# Tuning an antibody Fv against an archaeal biotin carboxyl carrier protein

The starting design is an antibody Fv modelled against the biotin carboxyl carrier protein subunit of acetyl-CoA carboxylase from Thermoprotei. Its heavy chain (HC) sets acidic residues against a basic patch, while its light chain (LC) wraps an adjoining loop. All structures and binding effects here come from computation, not from measurement.

Target sequence: MRRKFRVVLDGEVYEVEVEVEEGLSDLETLLRSLQTGIVRSVSTTGREVGARAEGAIQAPITGRVVEVRVKAGEMVDAGSTLVVMEAMKTRVEVRAPKRGRVREVYVKAGDVVKQGDPLLALA

Starting design: VH: EVQLVQSGAEVKKPGESLRISCKGSGYTFTNFAIEWVRQMPGKGLEWMGDIFPDDSDTTYSPSFQGHVTISADKSISTAYLQWSSLKASDTAMYYCARTTSSGGTAFYYWGQGTLVTVSS VL: DIVMTQTPLSLPVTPGEPASISCKSSQSFLGSPIASKHLTWYLQKPGQSPQLLIYWLSDRASGVPDRFSGSGSGTDFTLKISRVEAEDVGVYYCQNSFGPPRTFGQGTKLEIK

Predicted complex (target, then binder):
Amino acid sequence: MRRKFRVVLDGEVYEVEVEVEEGLSDLETLLRSLQTGIVRSVSTTGREVGARAEGAIQAPITGRVVEVRVKAGEMVDAGSTLVVMEAMKTRVEVRAPKRGRVREVYVKAGDVVKQGDPLLALA
Amino acid sequence: EVQLVQSGAEVKKPGESLRISCKGSGYTFTNFAIEWVRQMPGKGLEWMGDIFPDDSDTTYSPSFQGHVTISADKSISTAYLQWSSLKASDTAMYYCARTTSSGGTAFYYWGQGTLVTVSS
Amino acid sequence: DIVMTQTPLSLPVTPGEPASISCKSSQSFLGSPIASKHLTWYLQKPGQSPQLLIYWLSDRASGVPDRFSGSGSGTDFTLKISRVEAEDVGVYYCQNSFGPPRTFGQGTKLEIK
Repeated sequence: MRRKFRVVLDGEVYEVEVEVEEGLSDLETLLRSLQTGIVRSVSTTGREVGARAEGAIQAPITGRVVEVRVKAGEMVDAGSTLVVMEAMKTRVEVRAPKRGRVREVYVKAGDVVKQGDPLLALA
Repeated sequence: EVQLVQSGAEVKKPGESLRISCKGSGYTFTNFAIEWVRQMPGKGLEWMGDIFPDDSDTTYSPSFQGHVTISADKSISTAYLQWSSLKASDTAMYYCARTTSSGGTAFYYWGQGTLVTVSS
Repeated sequence: DIVMTQTPLSLPVTPGEPASISCKSSQSFLGSPIASKHLTWYLQKPGQSPQLLIYWLSDRASGVPDRFSGSGSGTDFTLKISRVEAEDVGVYYCQNSFGPPRTFGQGTKLEIK
């Protein structure tokens, strides 16, 4: 089933929809969604301003993009490394949470990103 | 040699329907969105919307929502822009465009344009 | 929707002189510096389809001479031509390509005096 949450990021309000298993609490659902790095945004009247929120993969931490291992148009499997980041001299791999197509890539090597910044759209 | 080839110019009367086309070649059509851009005579560029042909995920500019239909037939690598009832104000050049795999979100490939003229 | 405002709308230039075109957005793209790197510039020469000039804020498209440069941050963006040549005539458009919506500026018509 799907649940909707209101998330405030940098003073802006987003409505996000996540897929949940029955019997999970709202807290458990939110924690699992944050761990997967998938955030969906749903508009009820036309598309809202911003990144394509469905399938958007966000930076899990603030840091520098070392490498983008995928290109727009590419099909990826769950667990595939999409982006390699560096934070506090530690390598961090951002992996695909599901099989899907890379629709848009929002970053390139050398970019500095904040936690929550969109890296790419996966659908 | 990515190419976007659009259908020919159209001369129509108000109230008529129309579907114009954009055929993609030199790449896997389902891997990229097709973008639609209007340019009214003597005016600037206006983004109308786009479609991802693999699952027909379509996004419209608010200015065009409900006024046109964007669709695609992936079996023939073709996207469409369609009006059910044309108005004189629909007179314009219409472009299709596509991004590149390495150019982020920029429209690198452009069709040649389709001139649509709507007059009594 | 984010409105992209270009100035000037008309830009007559003497050959060999520099030119500068301003593009301002009504608000930050998604409130993030990474999103504003998706500021794109196009040139539409007379009678032609638009062509990509600058992407990723400051990267030149293939075949674009190094006299063209893009810069900016936040809501303020600039395209500069260090020495205008006759072949540069046309209409220049900035675009928020991060979208949707992927909004264009009104265009700046560059002409030779």

Numbering runs sequentially along each chain. Binder residues and mutations carry HC or LC, and unprefixed residues belong to the target.

In CDR-H2, HC Asp50, Asp54, Asp55 and Asp57 face the target's Arg52, Arg101 and Arg103. CDR-H1 and CDR-H3 lie along Lys71, Ala72 and Gly73. LC His38, Trp56 and Phe98 surround Tyr106, with salt bridges to Glu104, Lys108 and Asp111 nearby. Each variant is compared with the parent sequence, meaning the best design up to that point.

## CDR-L3 and CDR-H2 at the target's arginines

The first variant combines LC P100V and LC R102G. LC Pro100 rests against Arg52, and LC Arg102 forms a salt bridge with Glu104, although it also sits near the like-charged Arg52. The result is a predicted loss. The pose shifts, the valine lies against Gly50, Ala51 and Arg52, and the glycine makes no lasting contact. Losing either the salt bridge or the proline's stiffness could be responsible.

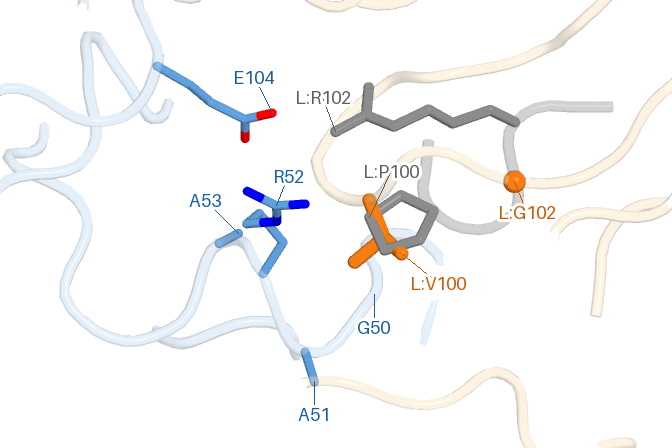
LC P100V and LC R102G near Gly50 through Ala53 and Glu104, with old side chains gray, new ones orange and target residues blue. Here and below, any dashes link polar atoms that lie close in one sampled model; some don't hold up in repeat predictions, and the text doesn't count them.

HC D54I replaces an aspartate that pairs with Arg101 and Arg103. The modelled interface deteriorates. Isoleucine only grazes Arg101, and a hydrocarbon side chain is probably a poor partner for these charged groups.

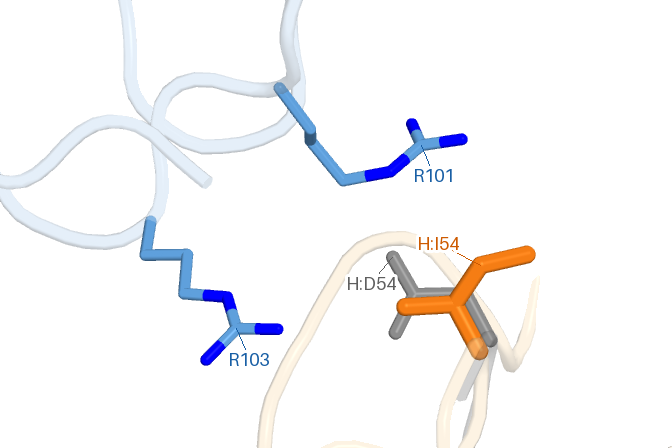
HC D54I with target Arg101 and Arg103.

HC D54H changes the same aspartate, together with LC F98L, whose original ring contacts Tyr106 and Pro118. By the score, this variant is about level with the parent sequence, which stays in place. Histidine lies against Arg101 and hydrogen-bonds to it, while leucine keeps only Tyr106. Arg103 loses HC Asp55 as a partner but picks up HC Asp50. These new contacts may offset the missing charge, though the mutations cannot be judged separately.

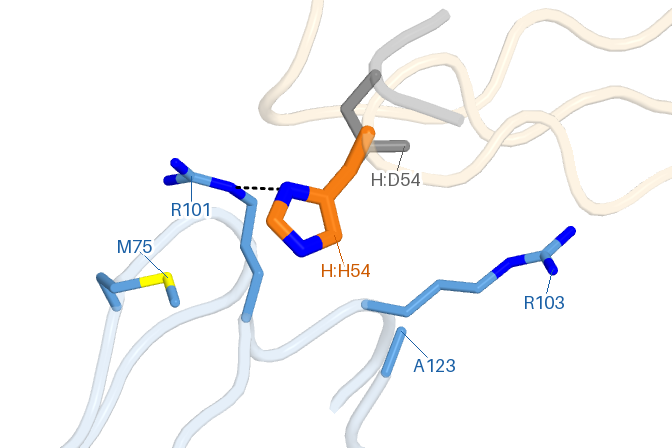
HC D54H with target Arg101, Arg103, Met75 and Ala123.

Next come HC F52V, HC T105S and LC F98Y. HC Phe52 lies against Arg52 and Arg103, HC Thr105 against Glu104 and Tyr106, and LC Phe98 against Tyr106 and Pro118. The variant is much less likely to bind, by the model. No reliable pose emerges, so there are no new contacts to read and no single mutation to blame.

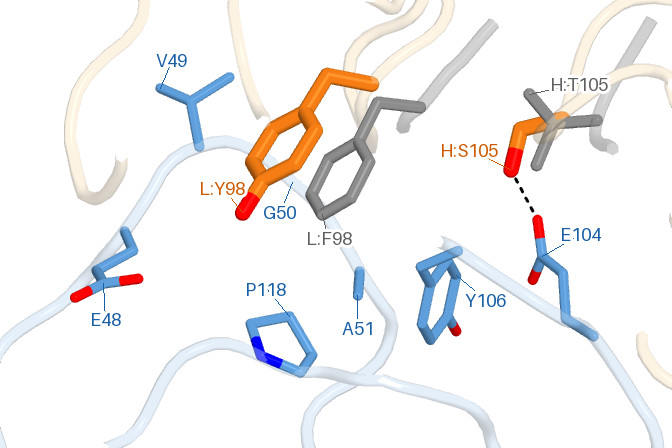
LC F98Y and HC T105S near target Gly50, Ala51, Glu104, Tyr106 and Pro118.

## CDR-H3 and the surrounding loops

HC S102T alters a CDR-H3 serine that has no consistent contact with the target. It is predicted to stabilize the complex, and this variant becomes the parent sequence. Threonine packs against Lys71. Its extra methyl group probably meets the aliphatic stretch of the lysine, while the side chain remains small and polar.

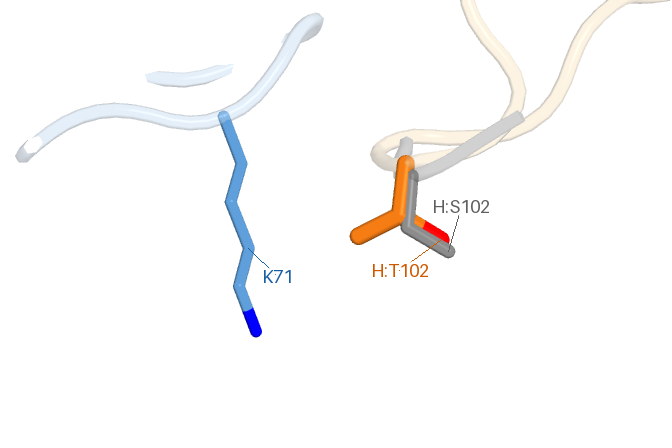
HC S102T beside target Lys71.

Another variant brings together HC F52Y, LC K37Y and LC H38I. HC Phe52 contacts Arg52 and Arg103, LC Lys37 pairs with Asp111, and LC His38 lies against Tyr106 and hydrogen-bonds to its backbone. The predicted loss is large, and the model cannot place the binder with confidence. Tyrosine lacks the lysine's charge and isoleucine cannot make the histidine's hydrogen bond, but their effects are entangled with the HC mutation.

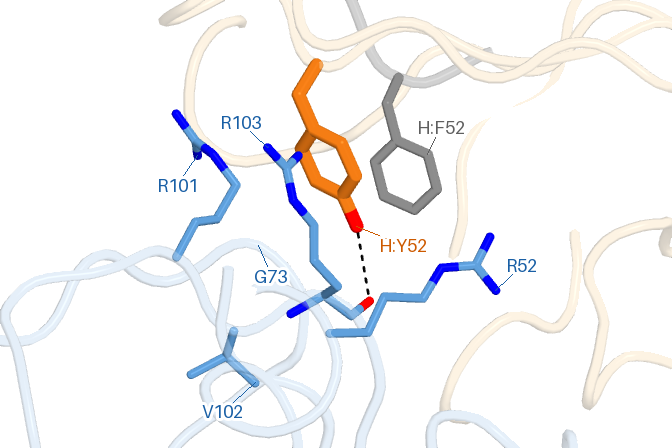
HC F52Y near target Arg52, Gly73, Arg101, Val102 and Arg103.

LC P100Q and LC P101I replace consecutive CDR-L3 prolines, the first touching Arg52 and the second making no regular contact. This variant is far inferior by the score. Glutamine merely brushes Gly50 through Ala53, isoleucine finds no partner, and LC Phe98 loses Ala51 and Tyr106. The prolines may hold the loop in a shape that positions this ring.

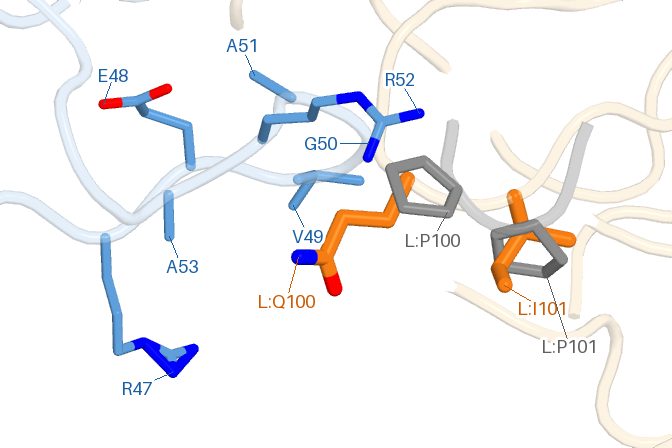
LC P100Q and LC P101I beside the target stretch from Arg47 to Ala53.

HC D54N swaps the carboxylate that pairs with Arg101 and Arg103 for an amide of similar size. It is predicted to destabilize the complex severely. Asparagine keeps no stable contact, and CDR-L3 loses packing against Gly50, Ala51 and Arg52. Shape alone seems insufficient here: the position appears to need charge, or perhaps substitute contacts like those histidine makes. The contacts do not clearly explain why this loss is so large.

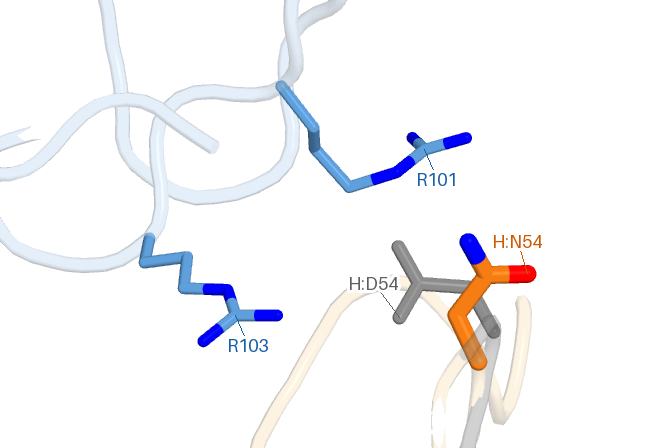
HC D54N with target Arg101 and Arg103.

LC S32P and LC R102Y change a serine hydrogen-bonded to Asp117 and the arginine paired with Glu104. The modelled interface deteriorates sharply. Proline packs against Asp117 and Pro118, and tyrosine hydrogen-bonds to Glu104, but HC Thr105 leaves Tyr106 for Glu104 and LC Ile34 loses Val107. A neutral hydrogen bond may be a weak replacement for the salt bridge, or the proline may distort CDR-L1.

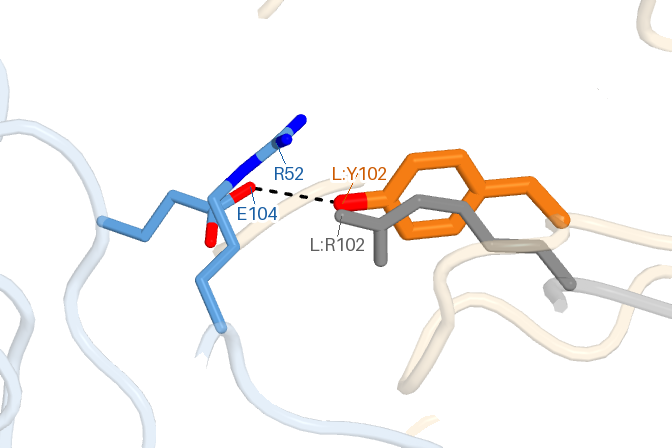
LC R102Y with target Arg52 and Glu104.

## CDR-H3 and the light chain around Tyr106

HC T100S trims a threonine that only skims Ala72. There is essentially no predicted change, and the mutation is not kept. Serine skims Ala72 in the same way, suggesting that the methyl group contributes little.

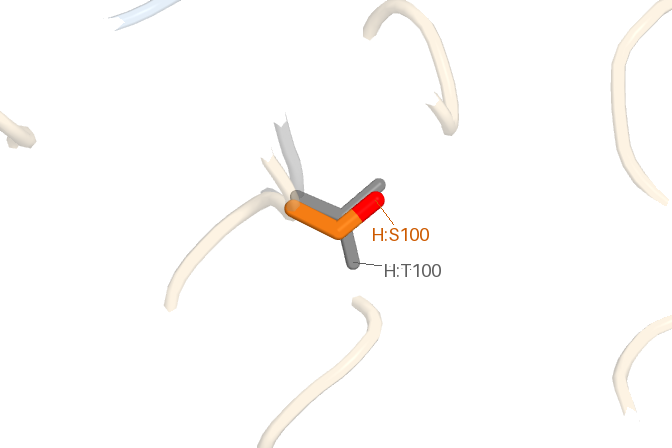
HC T100S, with no target residue close enough to be drawn.

LC D59N and LC R102G remove the charges that pair with Lys108 and Glu104, respectively. The model finds this variant far less likely to bind and gives it no dependable pose. Every variant that replaces LC Arg102 has fared worse, which fits a useful bridge to Glu104, but each also carries another mutation.

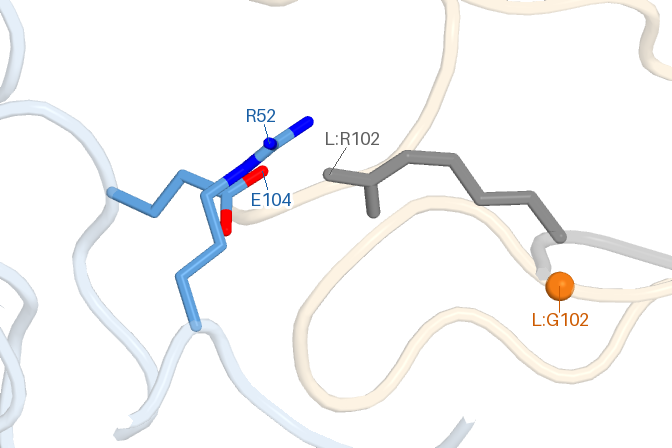
LC R102G laid onto the parent's pose, with target Arg52 and Glu104.

With HC T105I, a threonine resting on Tyr106 becomes a slightly larger, nonpolar residue. The modelled interface is about as good as before, so the parent sequence stands. Isoleucine touches both Glu104 and Tyr106, while LC Phe98 loses Ala51. The hydroxyl seems dispensable, and the added bulk brings no evident benefit.

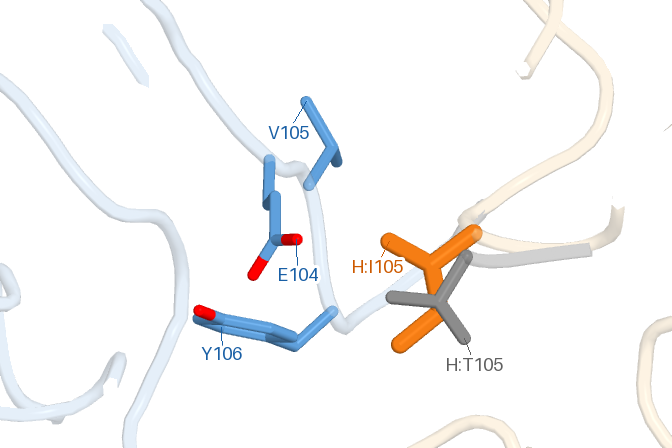
HC T105I with target Glu104, Val105 and Tyr106.

The following variant carries HC S101L, HC T105R and LC D59V. HC Ser101 contacts Lys71 and shares a backbone hydrogen bond with Ala72, HC Thr105 touches Tyr106, and LC Asp59 pairs with Lys108. A large predicted loss follows, with no trustworthy pose. Crowding by the bigger CDR-H3 side chains and removal of the salt bridge are both plausible causes.

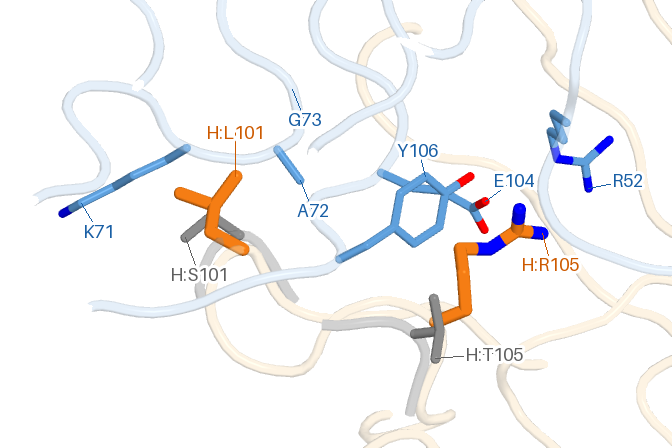
HC S101L and HC T105R laid onto the parent's pose, near target Arg52, Lys71, Ala72, Glu104 and Tyr106.

LC P101R replaces a proline that has no persistent target contact. It is inferior by the score. Arginine also stays out of contact, so direct interactions do not explain the result. As with the earlier replacement of both prolines, a change in CDR-L3 shape is a reasonable guess.

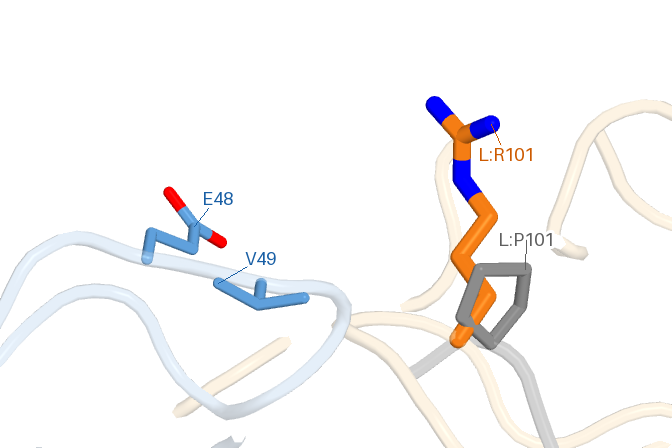
LC P101R near target Glu48 and Val49.

## CDR-H1, CDR-H3 and the edge of CDR-L1

HC F32L, HC T99I and LC Q27Y arrive together. HC Phe32 lies on Ala72 and Gly73, while HC Thr99 and LC Gln27 have no steady partners. The modelled interface improves, and all three enter the parent sequence. Leucine retains Ala72 and Gly73, isoleucine lightly touches Ala72, Arg103 and Glu104, and tyrosine just reaches Glu48 and Val49. Asp117 gains packing from LC Ile34 but loses its hydrogen bond to LC Ser32. A somewhat closer overall fit may be the reason, but no mutation can be credited alone.

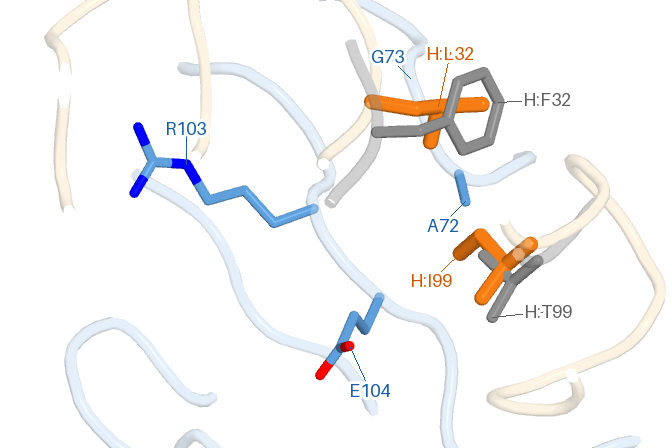
HC F32L and HC T99I with target Ala72, Gly73, Arg103 and Glu104.

HC G104Y puts a ring on a glycine that has only slight contact with Val105. This is predicted to destabilize the complex. Tyrosine does pack against Val105 and Lys108, but HC Ser101 loses its backbone hydrogen bond to Ala72 and HC Thr102 loses Lys71. The bulk, or the loss of glycine's flexibility, probably pulls CDR-H3 out of position.

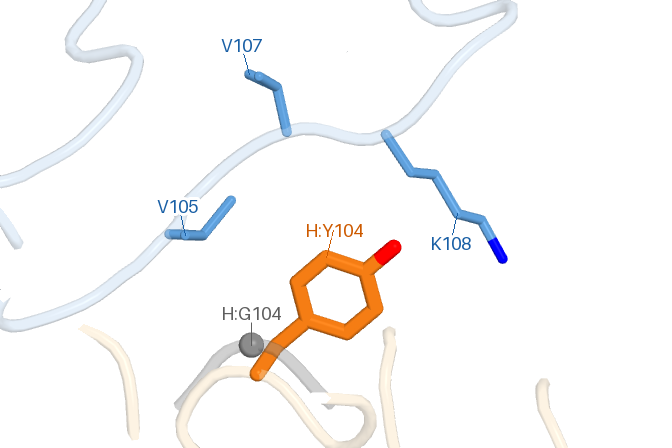
HC G104Y with target Val105, Val107 and Lys108.

HC T100S returns, paired with HC Y108H. The threonine is in marginal contact with Ala72, and the tyrosine makes no sustained contact. The pair gives a predicted gain and is carried forward. Serine still grazes Ala72 and histidine does not engage the target. The only new feature is LC Lys37 approaching the like-charged Lys108, so the contacts do not explain the gain. Since HC T100S alone was neutral, HC Y108H may be responsible, although the parent sequence has changed in between.

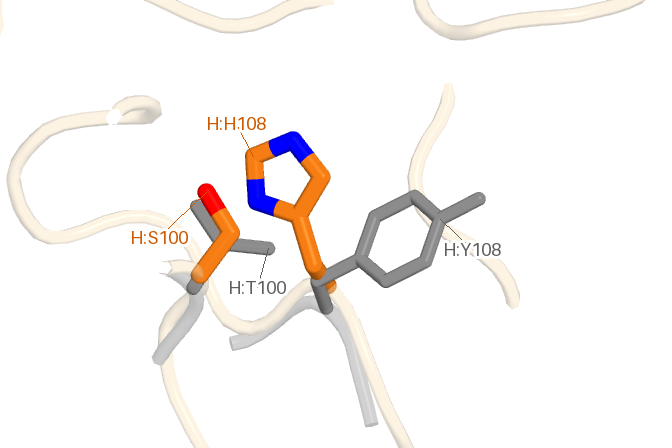
HC T100S and HC Y108H, with no target residue near enough to be drawn.

## The final design and the interface as a whole

That last variant is the best overall. It carries HC F32L, T99I, T100S, S102T and Y108H, plus LC Q27Y. By the model it is far more likely to bind than the starting design, and its interface is predicted with confidence.

Final design: VH: EVQLVQSGAEVKKPGESLRISCKGSGYTFTNLAIEWVRQMPGKGLEWMGDIFPDDSDTTYSPSFQGHVTISADKSISTAYLQWSSLKASDTAMYYCARISSTGGTAFHYWGQGTLVTVSS VL: DIVMTQTPLSLPVTPGEPASISCKSSYSFLGSPIASKHLTWYLQKPGQSPQLLIYWLSDRASGVPDRFSGSGSGTDFTLKISRVEAEDVGVYYCQNSFGPPRTFGQGTKLEIK

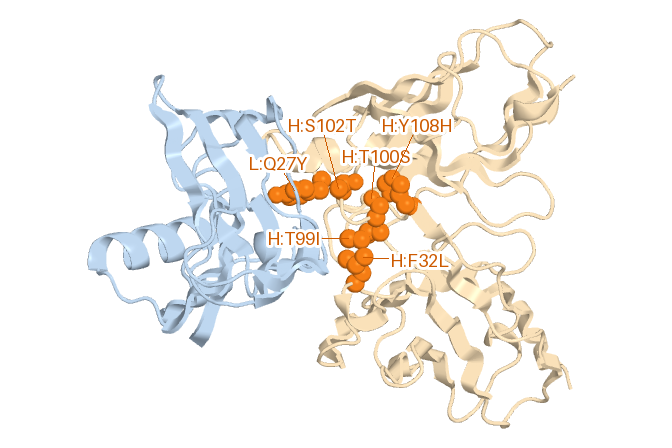
The whole final complex, with the target pale blue, the binder pale orange and side chains that differ from the start as orange spheres.

The predictions favor an acidic CDR-H2 against Arg52, Arg101 and Arg103, with HC Phe52 lying among the arginines. The clearest evidence is for HC Asp54, where isoleucine and asparagine both do worse. Around Tyr106, the favored design keeps the rings of LC His38, Trp56 and Phe98, with LC Ile34 covering Val107 and Val113. Complementary charges border this patch: LC Lys37 for Asp111, LC Asp59 for Lys108 and LC Arg102 for Glu104. These LC assignments rest on modelled contacts and combined mutations, so their individual importance is less certain.

Along Lys71 and Ala72, the predictions favor a compact CDR-H3, with HC Ser101 making its backbone hydrogen bond, HC Thr102 against the lysine, and glycine at HC position 104. They argue against removing salt bridges, replacing the CDR-L3 prolines, or adding bulk that wins a new contact at the cost of those already holding the loop in place.